Engineer: The target is a low-complexity protein from Cyanophyceae, possibly just one domain of it. Its site is a patch of loops, rich in aromatic side chains with charged ones among them.

The target sequence: MRSTAFTHSITAIASAAIAGSTFTFGNSAQAQNAAHLKALLENRTCQQCELKGIEAEGANLRESFLDGADLRKSSLSGVILAFSTMYYADFRGSDLRNSDLRNTYLINGDLTQANLAGTNARNSRWKYADLTNANLQNANLIDIELVYAKLNGANLSNASLRNASLYGADLTGANLRGADLYRADLSGANVTNVDLSQANLCRAIMPDGSMSMQGCRQF

The starting design, a 68-residue minibinder: MIDVSKYTYQEVEEVYRAGLIPQDVFFKILDYVNSKDVPDTKAAKKAEEKFTEETRKEFEDAAKKLQQ

Structure prediction before any mutation:
């Protein structure tokens, strides 16, 4: 509902800012983003397209091809993106709360400052993704691949990371309070300024390659 | 014979979008292609296990059809 009012404001501002432009092609940035979203919903493909600021809460985008798409600051809570490929997709500052991201390929994706609270990303491939300062509170990250991902300052409190690969990941300053890292692989990970005392690390492989038994009696 | 390890992820996506392989084959090939730069991970070893001769042949046949 708010999308219509917001869309009108952006379109009006863009039109005023480009008053000297020809309108023979009939497109503004907001109108083009809406057309891209319509094409995506119809064809499941919007690669390298402009989708900044779209409002698609709860939309069914299952099995989409979004490589290189610009989705910055989009309202996508509850969106279904399961089984999508999204290499290099840009989600900076987007709201993805309670979304379905299972079985996704978000390799080299940018999720900086994204809100992923309660998101289900089970069995996803997010190698090299940037999750700096992202909110992943209560996320389901079971079996996720975060190889060499940046998780600097990320909130992973109460997330499930069972069997996750965090090989070489940067977790500097991440919040892992209440997180479940059972059998996770943290080999080569940077855990500087991370309080691990409140996480389940039972059978986790620690940054130095050793196996932890921390939490095996509690969990 | 087509060497799947030389395909980019974009090329694998093209074969799948053309409707020439099923989704399970698509993801097995993607995992294989994406694992080669960091081969020592659990994920890379799992991708190699799932990359069977049957999967390779199915992809090769599909890629040939796309080239026609």
């Amino acid at each position: 509902m708010r999308s219509t009012a917001f869309t009108h404001s952006i379109t009006a501002i863009a039109s005023a800012a480009i008053a000297g432009s020809t309108f023979t092609f009939g497109n503004s940035a907001q109108a083009q983003n809406a057309a891209h979203l319509k094409a995506l919903l119809e064809n499941r493909t919007c690669q390298q397209c402009e989708l900044k600021g779209i409002e698609a809460e709860g939309a069914n985008l299952r099995e989409s091809f979004l490589d290189g798409a610009d989705l910055r600051k989009s309202s996508l809570s509850g969106v279904i993106l399961a089984f999508s490929t999204m290499y290099y997709a840009d989600f900076r500052g987007s709201d993805l709360r309670n979304s379905d991201l299972r079985n996704t390929y978000l390799i080299n994706g940018d999720l900086t400052q994204a809100n992923l609270a309660g998101t289900n990303a089970r069995n996803s491939r997010w190698k090299y993704a940037d999750l700096t300062n992202a909110n992943l509170q209560n996320a389901n990250l079971i079996d996720i691949e975060l190889v060499y991902a940046k998780l600097n300052g990320a909130n992973l409190s109460n997330a499930s990371l069972r069997n996750a690969s965090l090989y070489g990941a940067d977790l500097t300053g991440a919040n892992l309070r209440g997180a479940d890292l059972y059998r996770a692989d943290l080999s080569g990970a940077n855990v500087t300024n991370v309080d691990l005392s409140q996480a389940n690390l039972c059978r986790a492989i620690m940054p130095d390659g050793s196996m932890s038994m921390q939490g095996c009696r509690q969990f | 014979m087509i060497d799947v390890s030389k395909y980019t992820y974009q090329e694998v996506e093209e074969v799948y979008r053309a409707g020439l392989i099923p989704q399970d084959v698509f993801f097995k090939i993607l995992d294989y292609v994406n694992s080669k730069d960091v081969p020592d991970t659990k994920a890379a070893k799992k991708a190699e296990e799932k990359f069977t001769e049957e999967t390779r042949k199915e992809f090769e046949d599909a890629a040939k059809k796309l080239q026609q």

Analyst: The binder meets that site with its first two helices, the following loop and the start of helix 3. All structures and binding outcomes here are computed, not measured. Each variant is compared with the baseline, the best design so far.

Engineer: Is the variant with phenylalanine in place of the binder's Glu13 and glutamate in place of Lys64 worth pursuing?

Analyst: No, it is predicted to bind far worse. Glu13, in helix 1, hydrogen bonds to the target's Gln47 and Thr85, while Lys64, in helix 4, has no lasting contact. The variant cannot be placed reliably on the target. Losing those bonds is a plausible cause, but neither change is isolated.

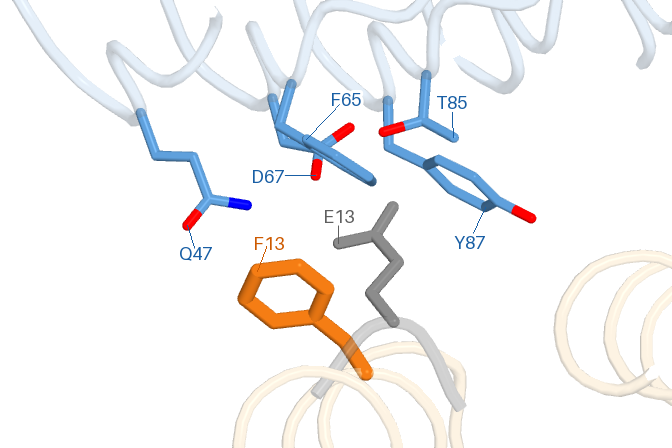
Phenylalanine in place of Glu13, with the old side chain gray, the new one orange, and target residues including Gln47 and Thr85 blue. In every panel, a dashed line is a polar contact in that particular model; the text goes by what most predictions agree on, which may be fewer bonds.

Engineer: Does tyrosine in place of Val38, with asparagine in place of Ala43, reduce binding?

Analyst: Yes, predicted binding falls. The loop's Val38 nestles against the target's Val147, Tyr148 and Tyr167. Tyrosine keeps Val147, reaches Lys127 and hydrogen bonds to Glu145, but leaves the aromatic rings, perhaps a poor trade. Position 43, in helix 3, touches target Glu145 either way.

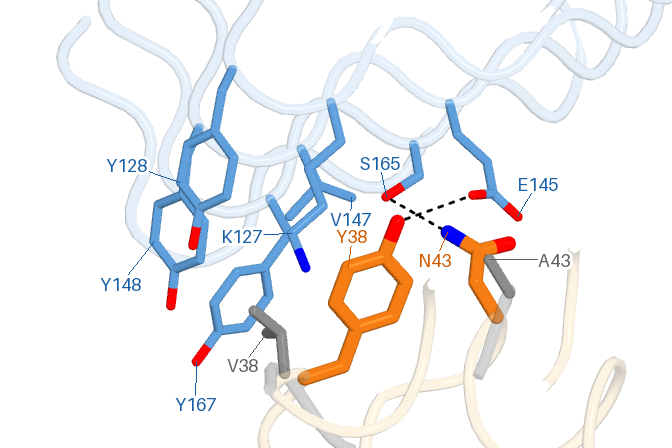
Tyrosine in place of Val38 and asparagine in place of Ala43, near target Glu145, Val147, Tyr148 and Tyr167.

Engineer: True or false: isoleucine in place of Tyr9, with leucine in place of Val38, strengthens binding.

Analyst: False; modelled binding gets much weaker. Tyr9, in helix 1, lies against the target's Tyr87 and Tyr88, and isoleucine keeps only Tyr87. Leucine exchanges target Tyr167 for Lys127. Either loss of aromatic contact could contribute.

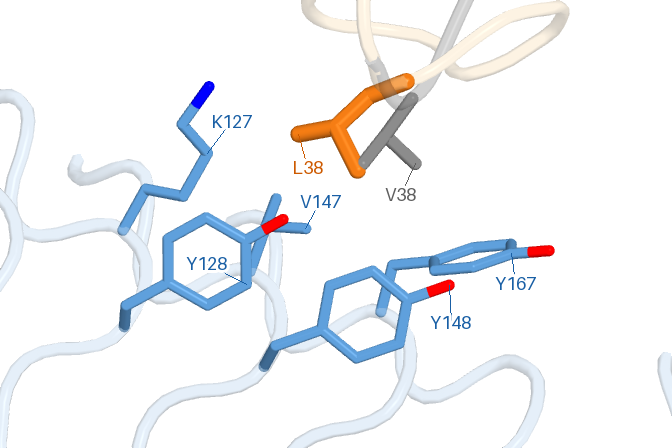
Leucine in place of Val38, near target Lys127, Val147, Tyr148 and Tyr167.

Engineer: Does isoleucine in place of Asp37 do anything to binding at all?

Analyst: Yes, it is predicted to weaken it. This loop aspartate forms a salt bridge with the target's Lys127 and a hydrogen bond to Tyr128. Isoleucine merely rests against Tyr128, and the backbone hydrogen bond between binder Phe27 and target Tyr105 also goes. Nonpolar contact apparently cannot replace the polar pairing.

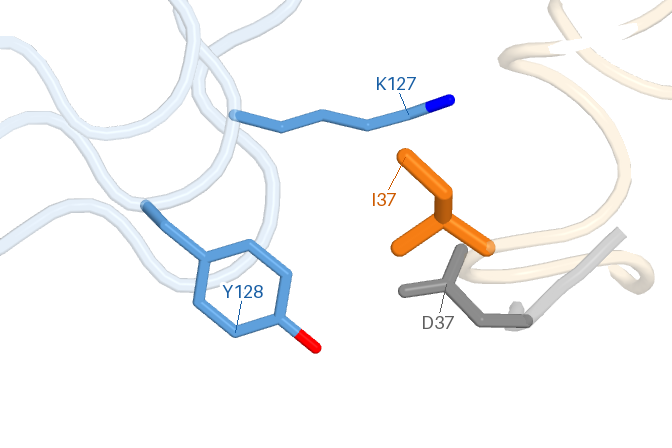
Isoleucine in place of Asp37, beside target Lys127 and Tyr128.

Engineer: Is the variant with aspartate in place of Gln23 and proline in place of Lys42 a stronger binder?

Analyst: No, it is expected to be far weaker. Gln23, in helix 2, hydrogen bonds to the target's Glu63, while Lys42 only grazes Asn163 and Arg183. No dependable bound arrangement emerges for the variant. Aspartate may repel Glu63, and proline may disturb helix 3.

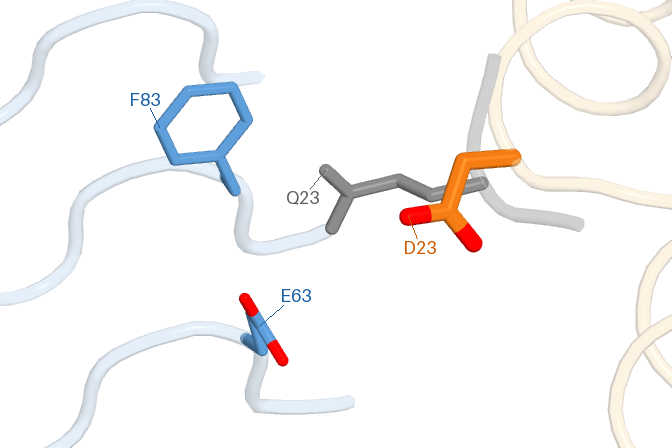
Aspartate in place of Gln23, near target Glu63 and Phe83.

Engineer: Is binding worse or better with arginine in place of Tyr9?

Analyst: Far worse, by prediction. Arginine keeps the target's Tyr87 and gains a salt bridge to Asp67, but loses Tyr88. Hydrogen bonds from binder Glu13 to target Thr85 and from binder Arg17 to target Gln47 also vanish. The new charge pair seems to come at its neighbours' expense.

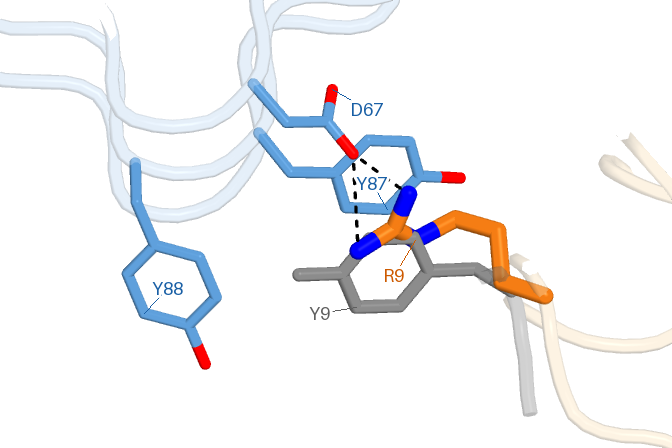
Arginine in place of Tyr9, near target Asp67, Tyr87 and Tyr88.

Engineer: Is aspartate in place of Gln23 worth pursuing on its own?

Analyst: No, computed binding is worse. The hydrogen bond to target Glu63 disappears with no stable replacement, probably because aspartate is shorter and lacks glutamine's donor group. The drop is smaller than with proline alongside, suggesting that proline adds harm in that pair.

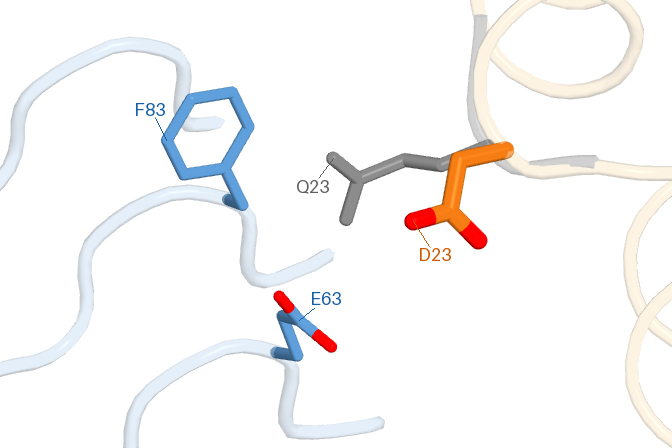
Aspartate in place of Gln23, with target Glu63 and Phe83.

Engineer: Does histidine in place of Tyr9, with aspartate in place of Asn34, reduce binding?

Analyst: No, it increases predicted binding, and both changes enter the baseline. Histidine gives up the target's Tyr88 but stays against Tyr87 and hydrogen bonds to Asp67. Asp34, in helix 2, preserves asparagine's hydrogen bond to target Tyr87, its packing with Tyr87 and Ile107, and its backbone hydrogen bond with Lys127. Binder Asp37 also settles against target Tyr128. Histidine's new bond or the added negative charge near Lys127 could help, but their contributions cannot be separated.

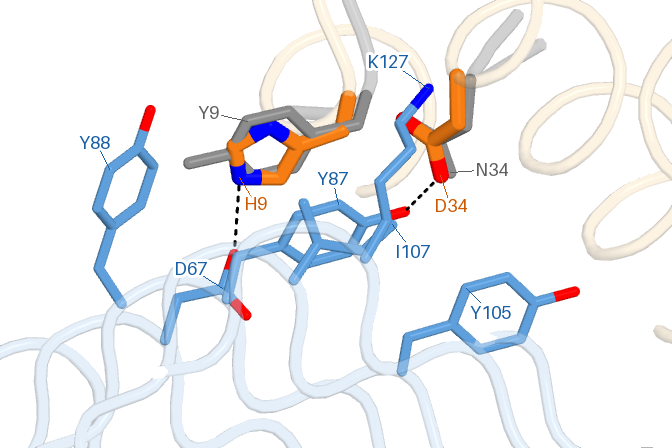
Histidine in place of Tyr9 and aspartate in place of Asn34, near target Asp67, Tyr87, Ile107 and Lys127.

Engineer: True or false: alanine in place of Leu30, with glutamine in place of Ser35, strengthens binding.

Analyst: False; predicted binding drops sharply. In helix 2, Leu30 leans on the target's Tyr105, while Ser35 just brushes Lys127. The variant's placement is uncertain. Alanine may leave a gap beside Tyr105, though glutamine could share the blame.

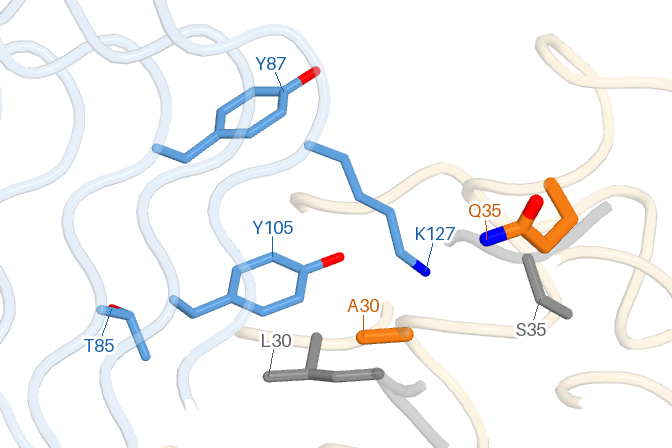
Alanine in place of Leu30 and glutamine in place of Ser35, near target Tyr105 and Lys127.

Engineer: Does glutamine in place of Phe27, with isoleucine in place of Ala43, affect binding at all?

Analyst: Yes, it weakens modelled binding. Phe27, in helix 2, sits against the target's Phe83 and Tyr105. Glutamine keeps Tyr105 and hydrogen bonds to the backbone of Asn103, but loses Phe83. Isoleucine adds contact with target Val147 and Ser165, while binder Val38 loses target Tyr167. The lost aromatic packing may outweigh the additions.

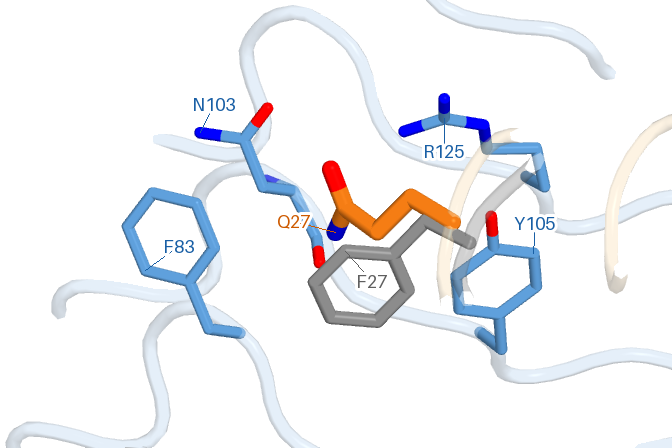
Glutamine in place of Phe27, near target Phe83, Asn103 and Tyr105.

Engineer: Is the variant with arginine in place of Lys42 a stronger binder?

Analyst: Yes, it is predicted to be stronger, and it becomes the baseline. Lysine scarcely reaches the target's Arg183, whereas arginine hydrogen bonds to that residue's backbone. Its longer reach and hydrogen-donating guanidinium group probably suit a backbone carbonyl, even on a positively charged residue.

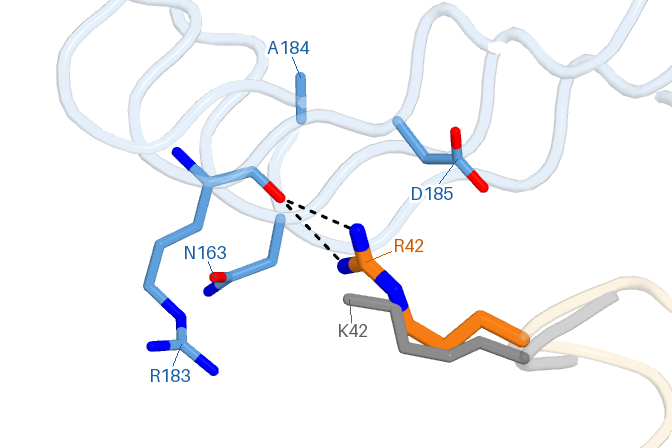
Arginine in place of Lys42, near target Asn163, Arg183, Ala184 and Asp185.

Engineer: Is binding worse or better with methionine in place of Asp31?

Analyst: Much worse, in the prediction. Asp31, in helix 2, touches and hydrogen bonds to the target's Tyr105 and forms a salt bridge with Arg125. Methionine has no charge and hydrogen bonds poorly, which may explain why the variant finds no convincing fit.

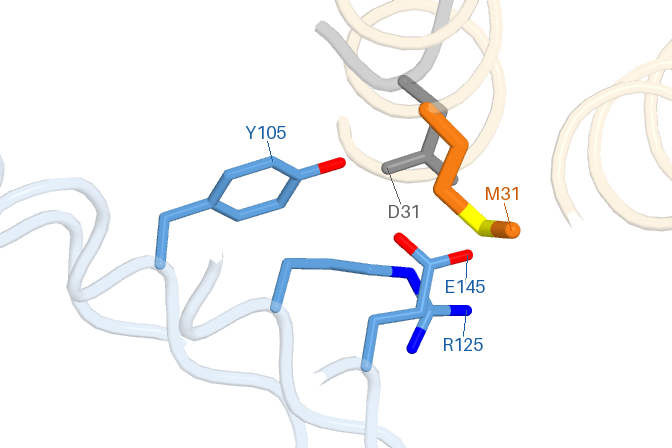
Methionine in place of Asp31, near target Tyr105, Arg125 and Glu145.

Engineer: Is arginine in place of Glu13 worth pursuing?

Analyst: No, it is expected to bind far worse. Glu13 sits near the target's like-charged Asp67, yet arginine forms no salt bridge there. It bonds to target Gln47 and touches Phe65 but loses the Thr85 hydrogen bond. Binder Arg17 also loses its bond to Gln47. This polar network seems to matter more than relieving the repulsion.

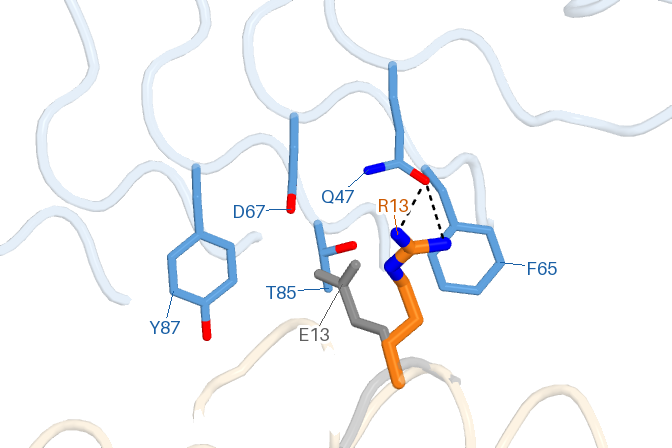
Arginine in place of Glu13, near target Gln47, Phe65, Asp67 and Thr85.

Engineer: Does asparagine in place of His9, with methionine in place of Tyr16, reduce binding?

Analyst: Yes, computed binding declines. Asparagine still touches the target's Tyr87 but lacks histidine's hydrogen bond to Asp67. Methionine, in helix 1, meets target Phe65 as tyrosine does. The missing bond or the loss of either ring could be responsible.

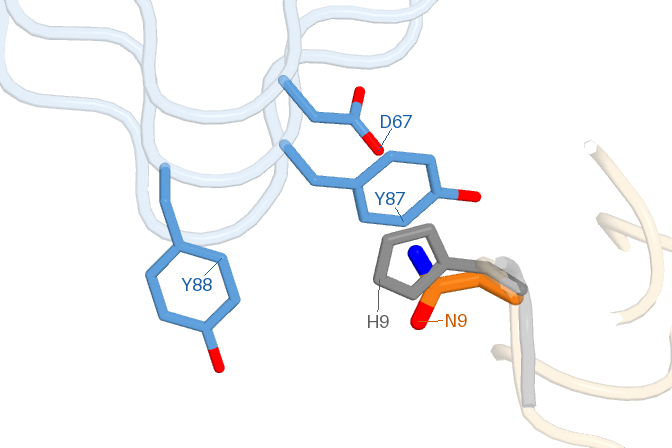
Asparagine in place of His9, near target Asp67, Tyr87 and Tyr88.

Engineer: True or false: glutamate in place of Gln23, with glutamine in place of Phe27, strengthens binding.

Analyst: False; predicted binding is far weaker. In this baseline Gln23 only skims the target's Glu63 and Phe83. Glutamate presses against Phe83 but brings a like charge near Glu63. Gln27 retains the backbone hydrogen bond with target Tyr105 but none of phenylalanine's packing. Binder Phe26 and Asp31 also lose their packing with target Phe65 and Tyr105, respectively. Repulsion and a looser helix 2 interface probably combine.

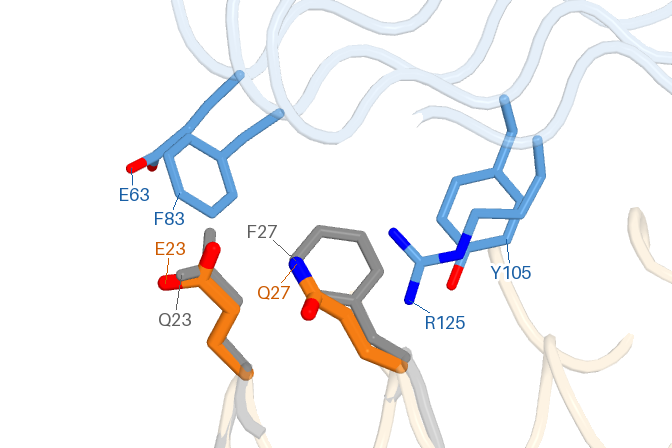
Glutamate in place of Gln23 and glutamine in place of Phe27, near target Glu63, Phe83 and Tyr105.

Engineer: Which design is best overall?

Analyst: The one carrying His9, Asp34 and Arg42. It is predicted to bind better than the start, with a confidently modelled interface.

Its sequence: MIDVSKYTHQEVEEVYRAGLIPQDVFFKILDYVDSKDVPDTRAAKKAEEKFTEETRKEFEDAAKKLQQ

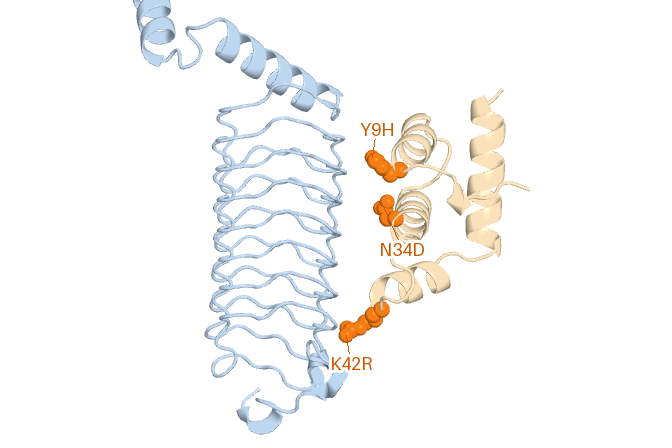
The final complex, with the target pale blue, the binder pale orange, and side chains that differ from the start as orange spheres.

Engineer: What does this target want from a binder?

Analyst: The predictions favor covering its aromatic residues with rings and nonpolar side chains: the binder's Tyr16, Phe26, Phe27, Leu30 and a compact Val38. That evidence comes from paired changes, and for Phe26 from contacts alone.

They also favor binder acids with specific partners: Glu13 with Gln47 and Thr85, Asp31 with Tyr105 and Arg125, and Asp37 with Lys127 and Tyr128. Position 9 seems to prefer a ring, with histidine doing well alongside Asp34, and arginine at 42 reaches the target's backbone.

They disfavor acids at 23, near target Glu63, arginine at 9 or 13, nonpolar replacements for those partnered acids, and probably proline at 42. In these predictions, a new contact tends to help only when the surrounding interactions largely survive.